Side-chain swaps in a minibinder against a TNase-like protein

The surface that the binder covers is mainly one face of a helix, together with part of a neighboring loop. Small alanines sit there among larger nonpolar side chains, a histidine and a few charged groups. The target is a TNase-like domain-containing protein from Alphaproteobacteria, and the binder is a 72-residue minibinder that meets it with two helices. Nothing here is measured by experiment; structures and binding effects alike are computed predictions.

Target sequence: MNHRLSFMLAAALLATALPAFAQPVHLTMCGNRPNTADKTCLVDGDTLWLHGENIRLKDFDTPEPQTAICGGAAEVALAHKASARMLELLNGNDWTIERFGTDGTRSKRRVATIRIDGRDVGDILIEEGLARRWPNGKEWWCAQ

Starting binder: QRQRRELAEAERVEQLLRDFIEELKRKAAEGGPDQAEEYRIFLRKAENLLARQRAKNRRLRAALASSSRRQQ

The two are predicted to dock like this:
Amino acid sequence: MNHRLSFMLAAALLATALPAFAQPVHLTMCGNRPNTADKTCLVDGDTLWLHGENIRLKDFDTPEPQTAICGGAAEVALAHKASARMLELLNGNDWTIERFGTDGTRSKRRVATIRIDGRDVGDILIEEGLARRWPNGKEWWCAQ
Amino acid sequence: QRQRRELAEAERVEQLLRDFIEELKRKAAEGGPDQAEEYRIFLRKAENLLARQRAKNRRLRAALASSSRRQQ
Repeated sequence: MNHRLSFMLAAALLATALPAFAQPVHLTMCGNRPNTADKTCLVDGDTLWLHGENIRLKDFDTPEPQTAICGGAAEVALAHKASARMLELLNGNDWTIERFGTDGTRSKRRVATIRIDGRDVGDILIEEGLARRWPNGKEWWCAQ
Repeated sequence: QRQRRELAEAERVEQLLRDFIEELKRKAAEGGPDQAEEYRIFLRKAENLLARQRAKNRRLRAALASSSRRQQ
């Protein structure tokens, strides 16, 4: 049995093309993709799918790009900025994910925290003016 | 006076959209090929928002100009 050859081919491909541990997960925007078992994409600045798991990021909220818009065109632009920035953060860095329970919605989304170098990505977005602290932070983009 | 405040706010939104588009262009040019298509998607969305906002701002400027002519 040639177990060594099979393992070396797999290791060589990972080592030569893309180092598995140095490359972050590559996300694109979900669009209208169906909820398949391999769905891996960003919904907006605070919600994503990883391998079929729908994840709501804990303790922050980004503006709305399509529904429940309260701040007009400025809110929509800010929502797109938050989404673009989250893609940049997750595609450009190694990160960890800490999973908690599910939320109380019908979808029962996974509540989780993603960290880059130990820093919660929600804190990064809030600092950059792209998100608010959930649930008690002001939804300031509504007053625009 | 209301028309002036409304125009000023609409002009701030237009500038915000122009600044966002320039940021996206820079990032698309500087980013790796893996992100370039996503920046182009955001650019299309932002450019559509800007076009609608510019049309709104043109209407507000015309309304203010008409009010000024009636007062002269």

At the start, the binder's first helix presents V13, F20 and K27 to the target, and its second presents E38, F42, K45 and L49. Each step makes a swap in the working design, meaning the best binder so far, and is judged against it.

1. F42G removes a ring from the binder's second helix that rests against the target's M29, H80, S83, A84 and L87. For this variant, the interface is predicted to hold far less well, and F42 stays. No reliable bound arrangement emerges. Glycine has no side chain, so it probably leaves a gap where the ring spans the target's helix and loop.

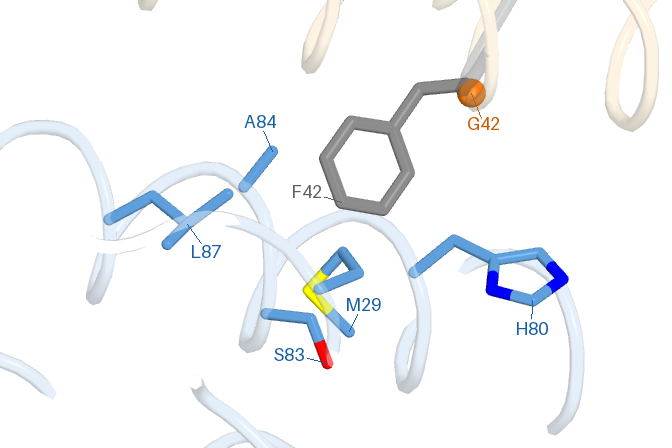
F42G laid onto the earlier design's pose, with the old side chain in gray, the new residue in orange and target residues M29, H80, S83, A84 and L87 in blue. Dashes in these pictures mark polar contacts in a single prediction; the text counts only contacts that most of the models share.

2. L17E puts an acid in place of a first-helix leucine that only grazes the target's A77. The swap renders the binder far less potent in the prediction and is dropped. The variant has no dependable placement on the target. Light contact does not mean that a position is exposed, and a charge here may be cut off from water without a partner.

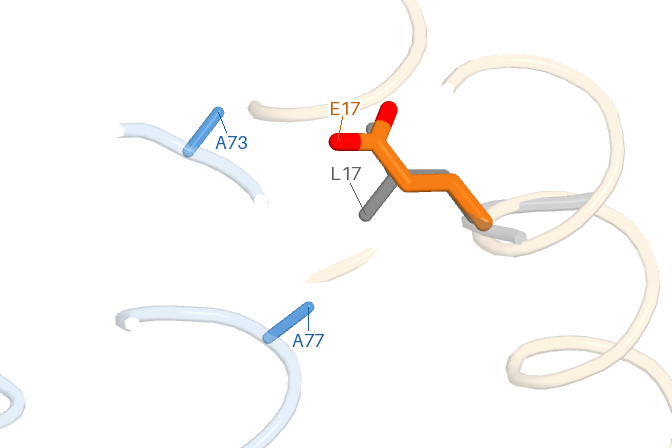
L17E laid onto the earlier design's pose, beside target residues A73 and A77.

3. F20Y adds a hydroxyl to a first-helix ring that lies against the target's H80 and K81. The variant's predicted binding falls far short of the working design's, so F20 remains. The complex is too uncertain for contacts to be read. Since the hydroxyl is the only difference, a polar group at the ring's tip seems to be poorly accommodated.

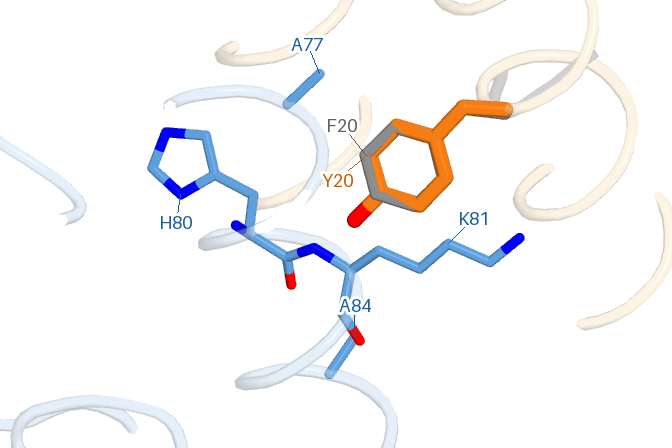
F20Y with target residues A77, H80, K81 and A84.

4. F20D trades the same ring, next to the target's H80 and K81, for a short acid. The variant behaves in the model as a severely compromised binder and is set aside. It finds no convincing position on the target. Any attraction to the target's lysine apparently cannot repay the loss of a broad nonpolar surface.

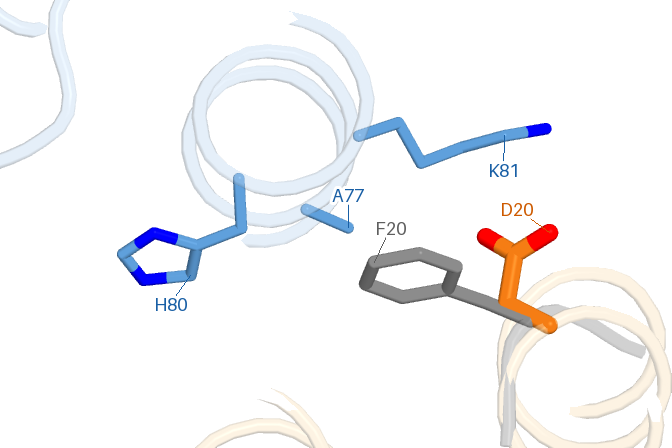
F20D overlaid on the earlier design's pose, with target residues A77, H80 and K81.

5. The binder is changed by F42Y, which extends the ring touching the target's M29, H80, S83, A84 and L87. What follows for predicted binding is a large impairment, and phenylalanine is retained. No trustworthy complex is obtained. The site probably fits the original ring closely, leaving a hydroxyl without room or without a hydrogen-bond partner.

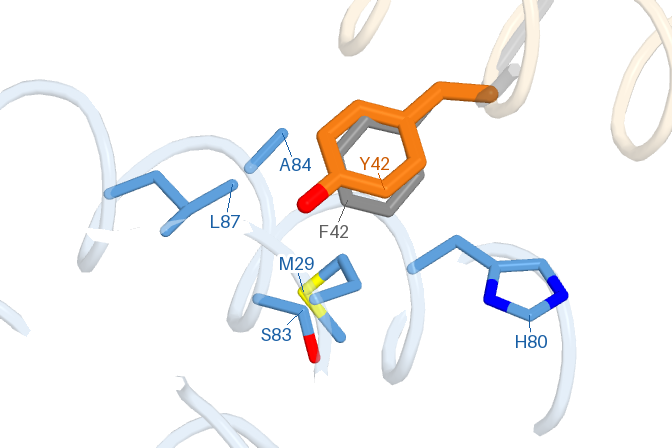
F42Y overlaid on the earlier design's pose, among target residues M29, H80, S83, A84 and L87.

6. F20E replaces the ring lying on the target's H80 and K81 with an acid one carbon longer than aspartate. Relative to the working design, the computed interaction is much weaker, and the swap is discarded. The binder again lacks a well-defined placement. The two acids fare alike, suggesting that the difficulty is polarity and lost packing more than reach.

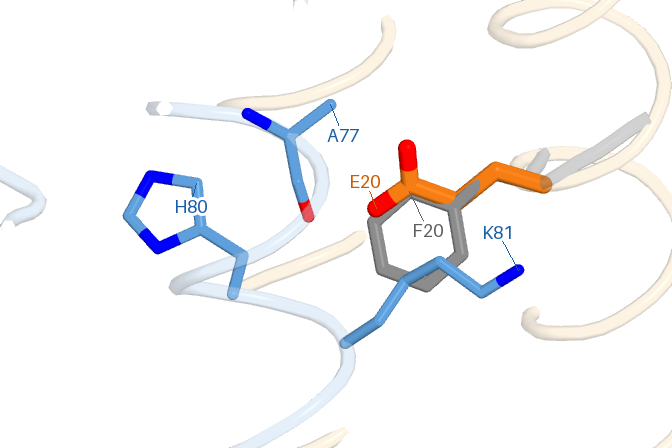
F20E laid onto the earlier design's pose, with target residues A77, H80 and K81.

7. E9Y changes a first-helix glutamate that just brushes Q144, the target's last residue. The variant is predicted to bind about as well as the working design, which keeps E9. The tyrosine does settle against Q144. Chain ends are often mobile, which may be why the added contact is worth so little.

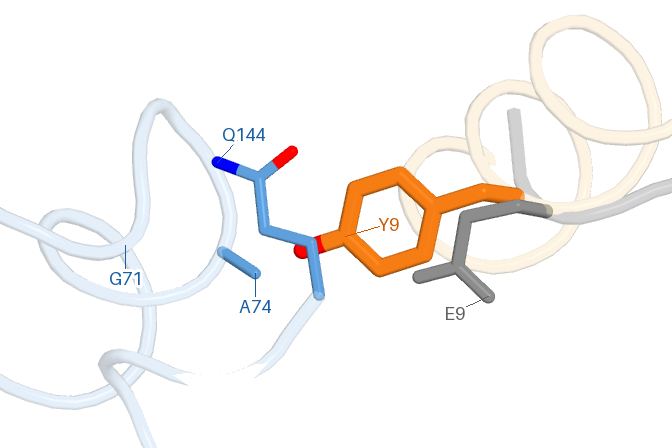
E9Y with target residues G71, A74 and Q144.

8. E9D shortens that glutamate near the target's Q144 while preserving its charge. The swap leaves the binder's expected potency about where it is and is not adopted. Aspartate makes no lasting contact with the target. With little effect from either gaining or losing contact, position 9 appears peripheral.

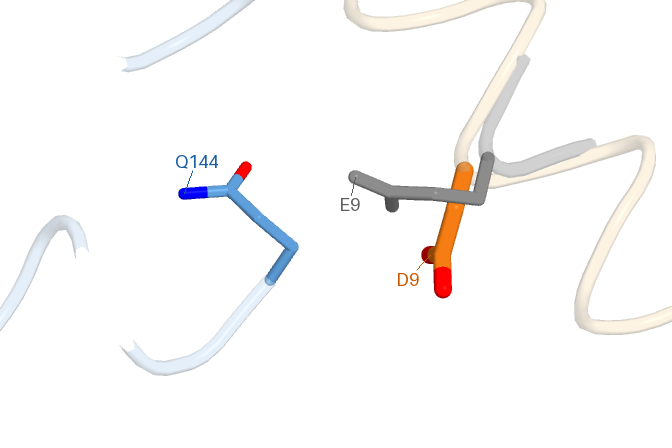
E9D with target residue Q144.

9. K45I exchanges a second-helix lysine, which leans on the target's H80, for a branched hydrocarbon. The variant's modelled binding outperforms the working design's, and K45I is carried forward. I45 still touches H80. Elsewhere, the binder's L17 now rests on the target's A77 and its F20 reaches A84, while its K27 comes near the like-charged R85. A stiffer, uncharged neighbor for the histidine may help both helices seat more closely.

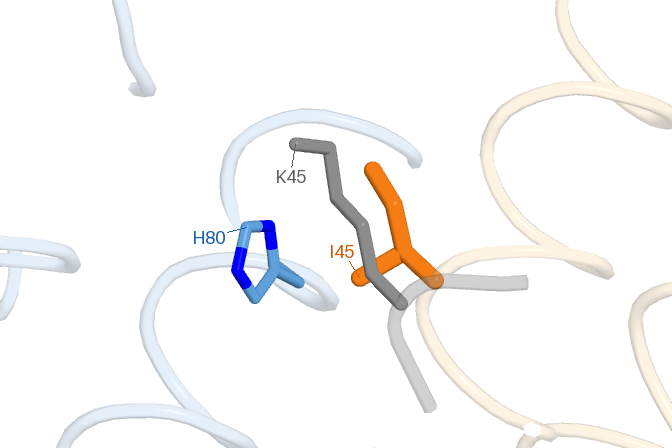
K45I with target residue H80.

10. K27I replaces a first-helix lysine that lies against the target's E88 and forms a salt bridge with it, but also sits near the target's positive R85. The variant behaves as a much poorer binder in the prediction, so K27 stays. No bound position can be assigned with confidence. Isoleucine cannot pair with E88, and that pairing likely matters more than any repulsion from R85.

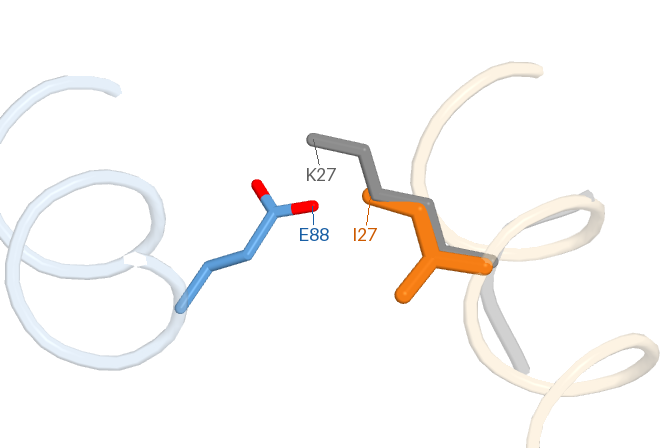
K27I superimposed on the earlier design's pose, beside target residue E88.

11. The binder is changed by I45V, trimming one carbon from the side chain that meets the target's H80. The predicted result is impaired binding, and I45 is kept. Valine also touches H80, so the contacts alone do not explain the difference. The smaller side chain may cover the histidine less fully.

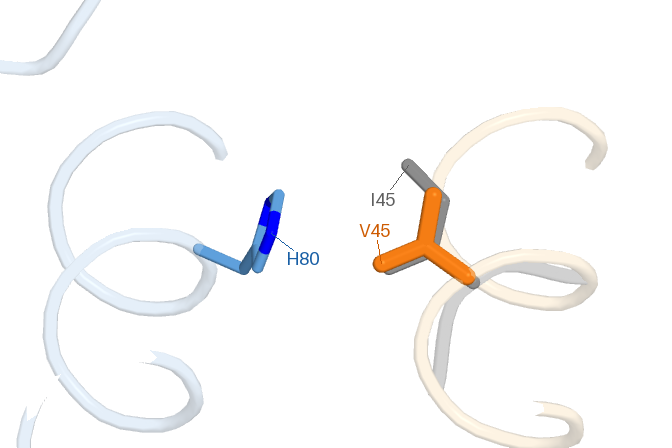
I45V with target residue H80.

12. F20W enlarges the ring that now contacts the target's H80, K81 and A84. Relative to the working design, the computed interaction is neither clearly stronger nor clearly weaker, and F20 remains. Tryptophan holds H80 and K81 but not A84. The binder's Y39 gains a hydrogen bond to the target's E88, and its K27 is no longer close to R85, but its V13 and L17 lose their packing against A74 and A77. These changes plausibly cancel, and the site seems able to take a larger, mostly nonpolar ring.

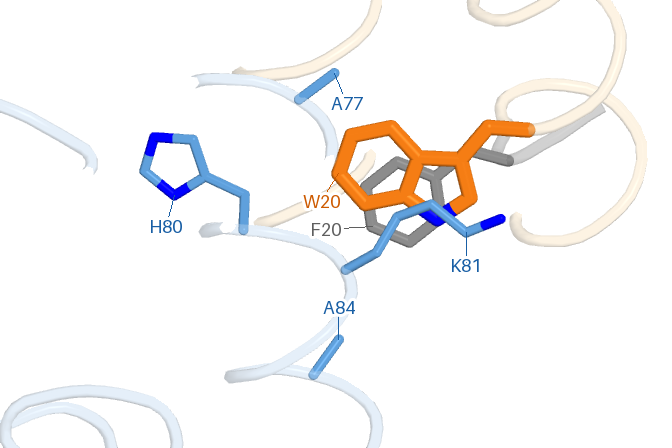
F20W with target residues A77, H80, K81 and A84.

13. F42V substitutes a small branched side chain for the ring, which in the working design touches the target's M29, S83, A84 and L87. For this variant, the interface is predicted to be far weaker, and the swap is dropped. No credible complex emerges. Taken with glycine and tyrosine, valine suggests that this site needs phenylalanine's size and shape as well as its nonpolar character.

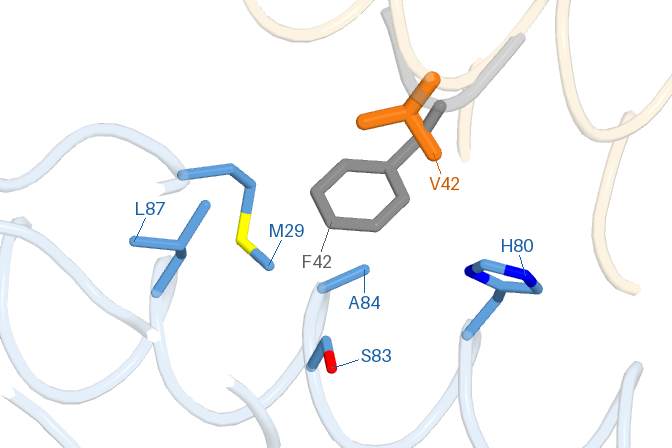
F42V laid onto the earlier design's pose, among target residues M29, H80, S83, A84 and L87.

14. L49M replaces a second-helix leucine that sits against the target's V76. The swap renders the binder more potent in the model and joins K45I in the working design. Methionine keeps the V76 contact and adds the target's A77. Its longer, flexible chain probably follows this nonpolar patch further than branched leucine can.

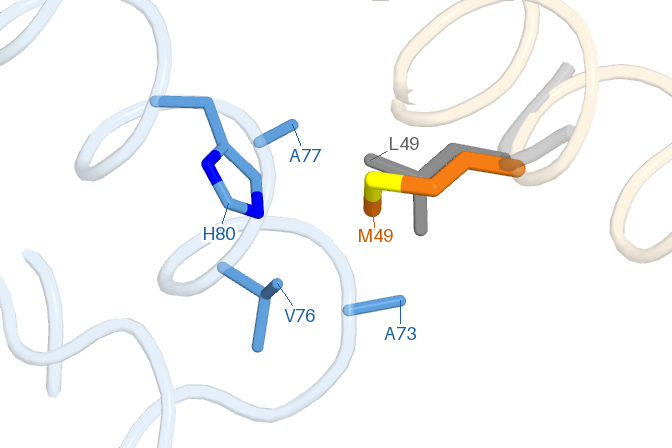
L49M with target residues A73, V76, A77 and H80.

15. L17K puts a positive charge in place of the leucine now resting on the target's A77. The variant's expected binding falls far below the working design's, so L17 stays. Its position on the target is unresolved. Charges of both signs are costly here, which points to a sheltered position needing a nonpolar side chain, whether for the interface or for the binder's own fold.

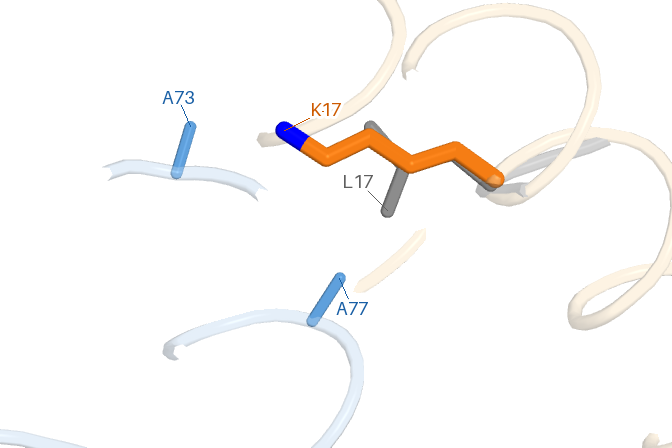
L17K overlaid on the earlier design's pose, beside target residues A73 and A77.

16. Q35M changes a second-helix glutamine that only skims the target's E88, N91 and G92. The variant behaves as an improved binder in the prediction, and the swap is kept. Methionine lies against the target's L87, E88 and N91, while the binder's Y39 now both touches E88 and hydrogen-bonds to it. A thioether likely suits the leucine and the carbon portions of its neighbors better than an amide does, and may help position Y39.

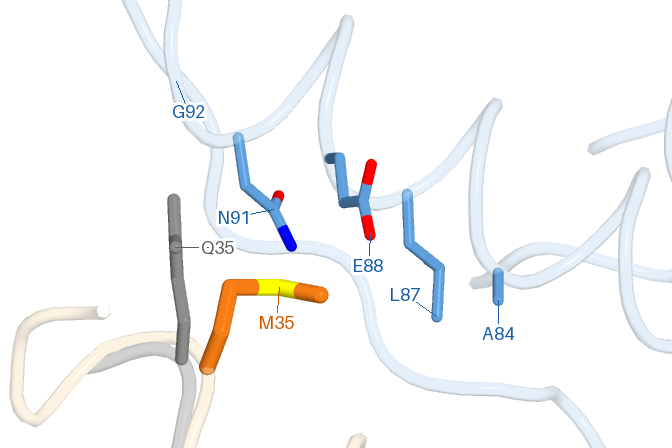
Q35M with target residues A84, L87, E88, N91 and G92.

The best design overall is Q35M/K45I/L49M. It is predicted to bind far better than the starting binder, and its interface is modelled with confidence.

Final binder: QRQRRELAEAERVEQLLRDFIEELKRKAAEGGPDMAEEYRIFLRIAENMLARQRAKNRRLRAALASSSRRQQ

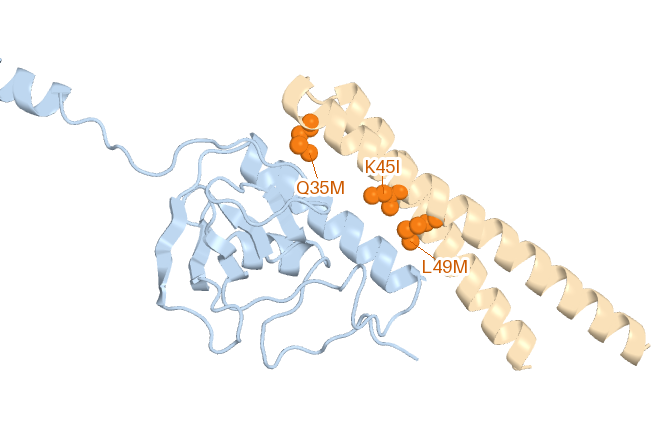
The whole final complex, with the target in pale blue, the binder in pale orange and the side chains of Q35M/K45I/L49M as orange spheres.

Against this target, the predictions favor a nonpolar center built on three binder positions. Position 42 calls for phenylalanine against the target's M29, H80, S83, A84 and L87. Position 20 takes phenylalanine, or tryptophan about equally well, against the target's H80 and K81. Position 17 favors leucine over the target's A77.

Around that center, the predictions favor nonpolar side chains with enough reach: isoleucine at 45 on the target's H80, methionine at 49 on its V76 and A77, and methionine at 35 on its L87, E88 and N91. They also favor keeping the binder's K27 paired with the target's E88. The final model adds support from the binder's V13 on A73 and A74, its E23 in a salt bridge with K81, and its Y39 on E88, though no swap tests these three.

Binder position 9 appears to offer little gain. The changes to avoid, by these predictions, are a charge at 17, an acid at 20, a ring hydroxyl at 20 or 42, a smaller side chain in place of F42 or I45, and loss of the salt bridge at 27.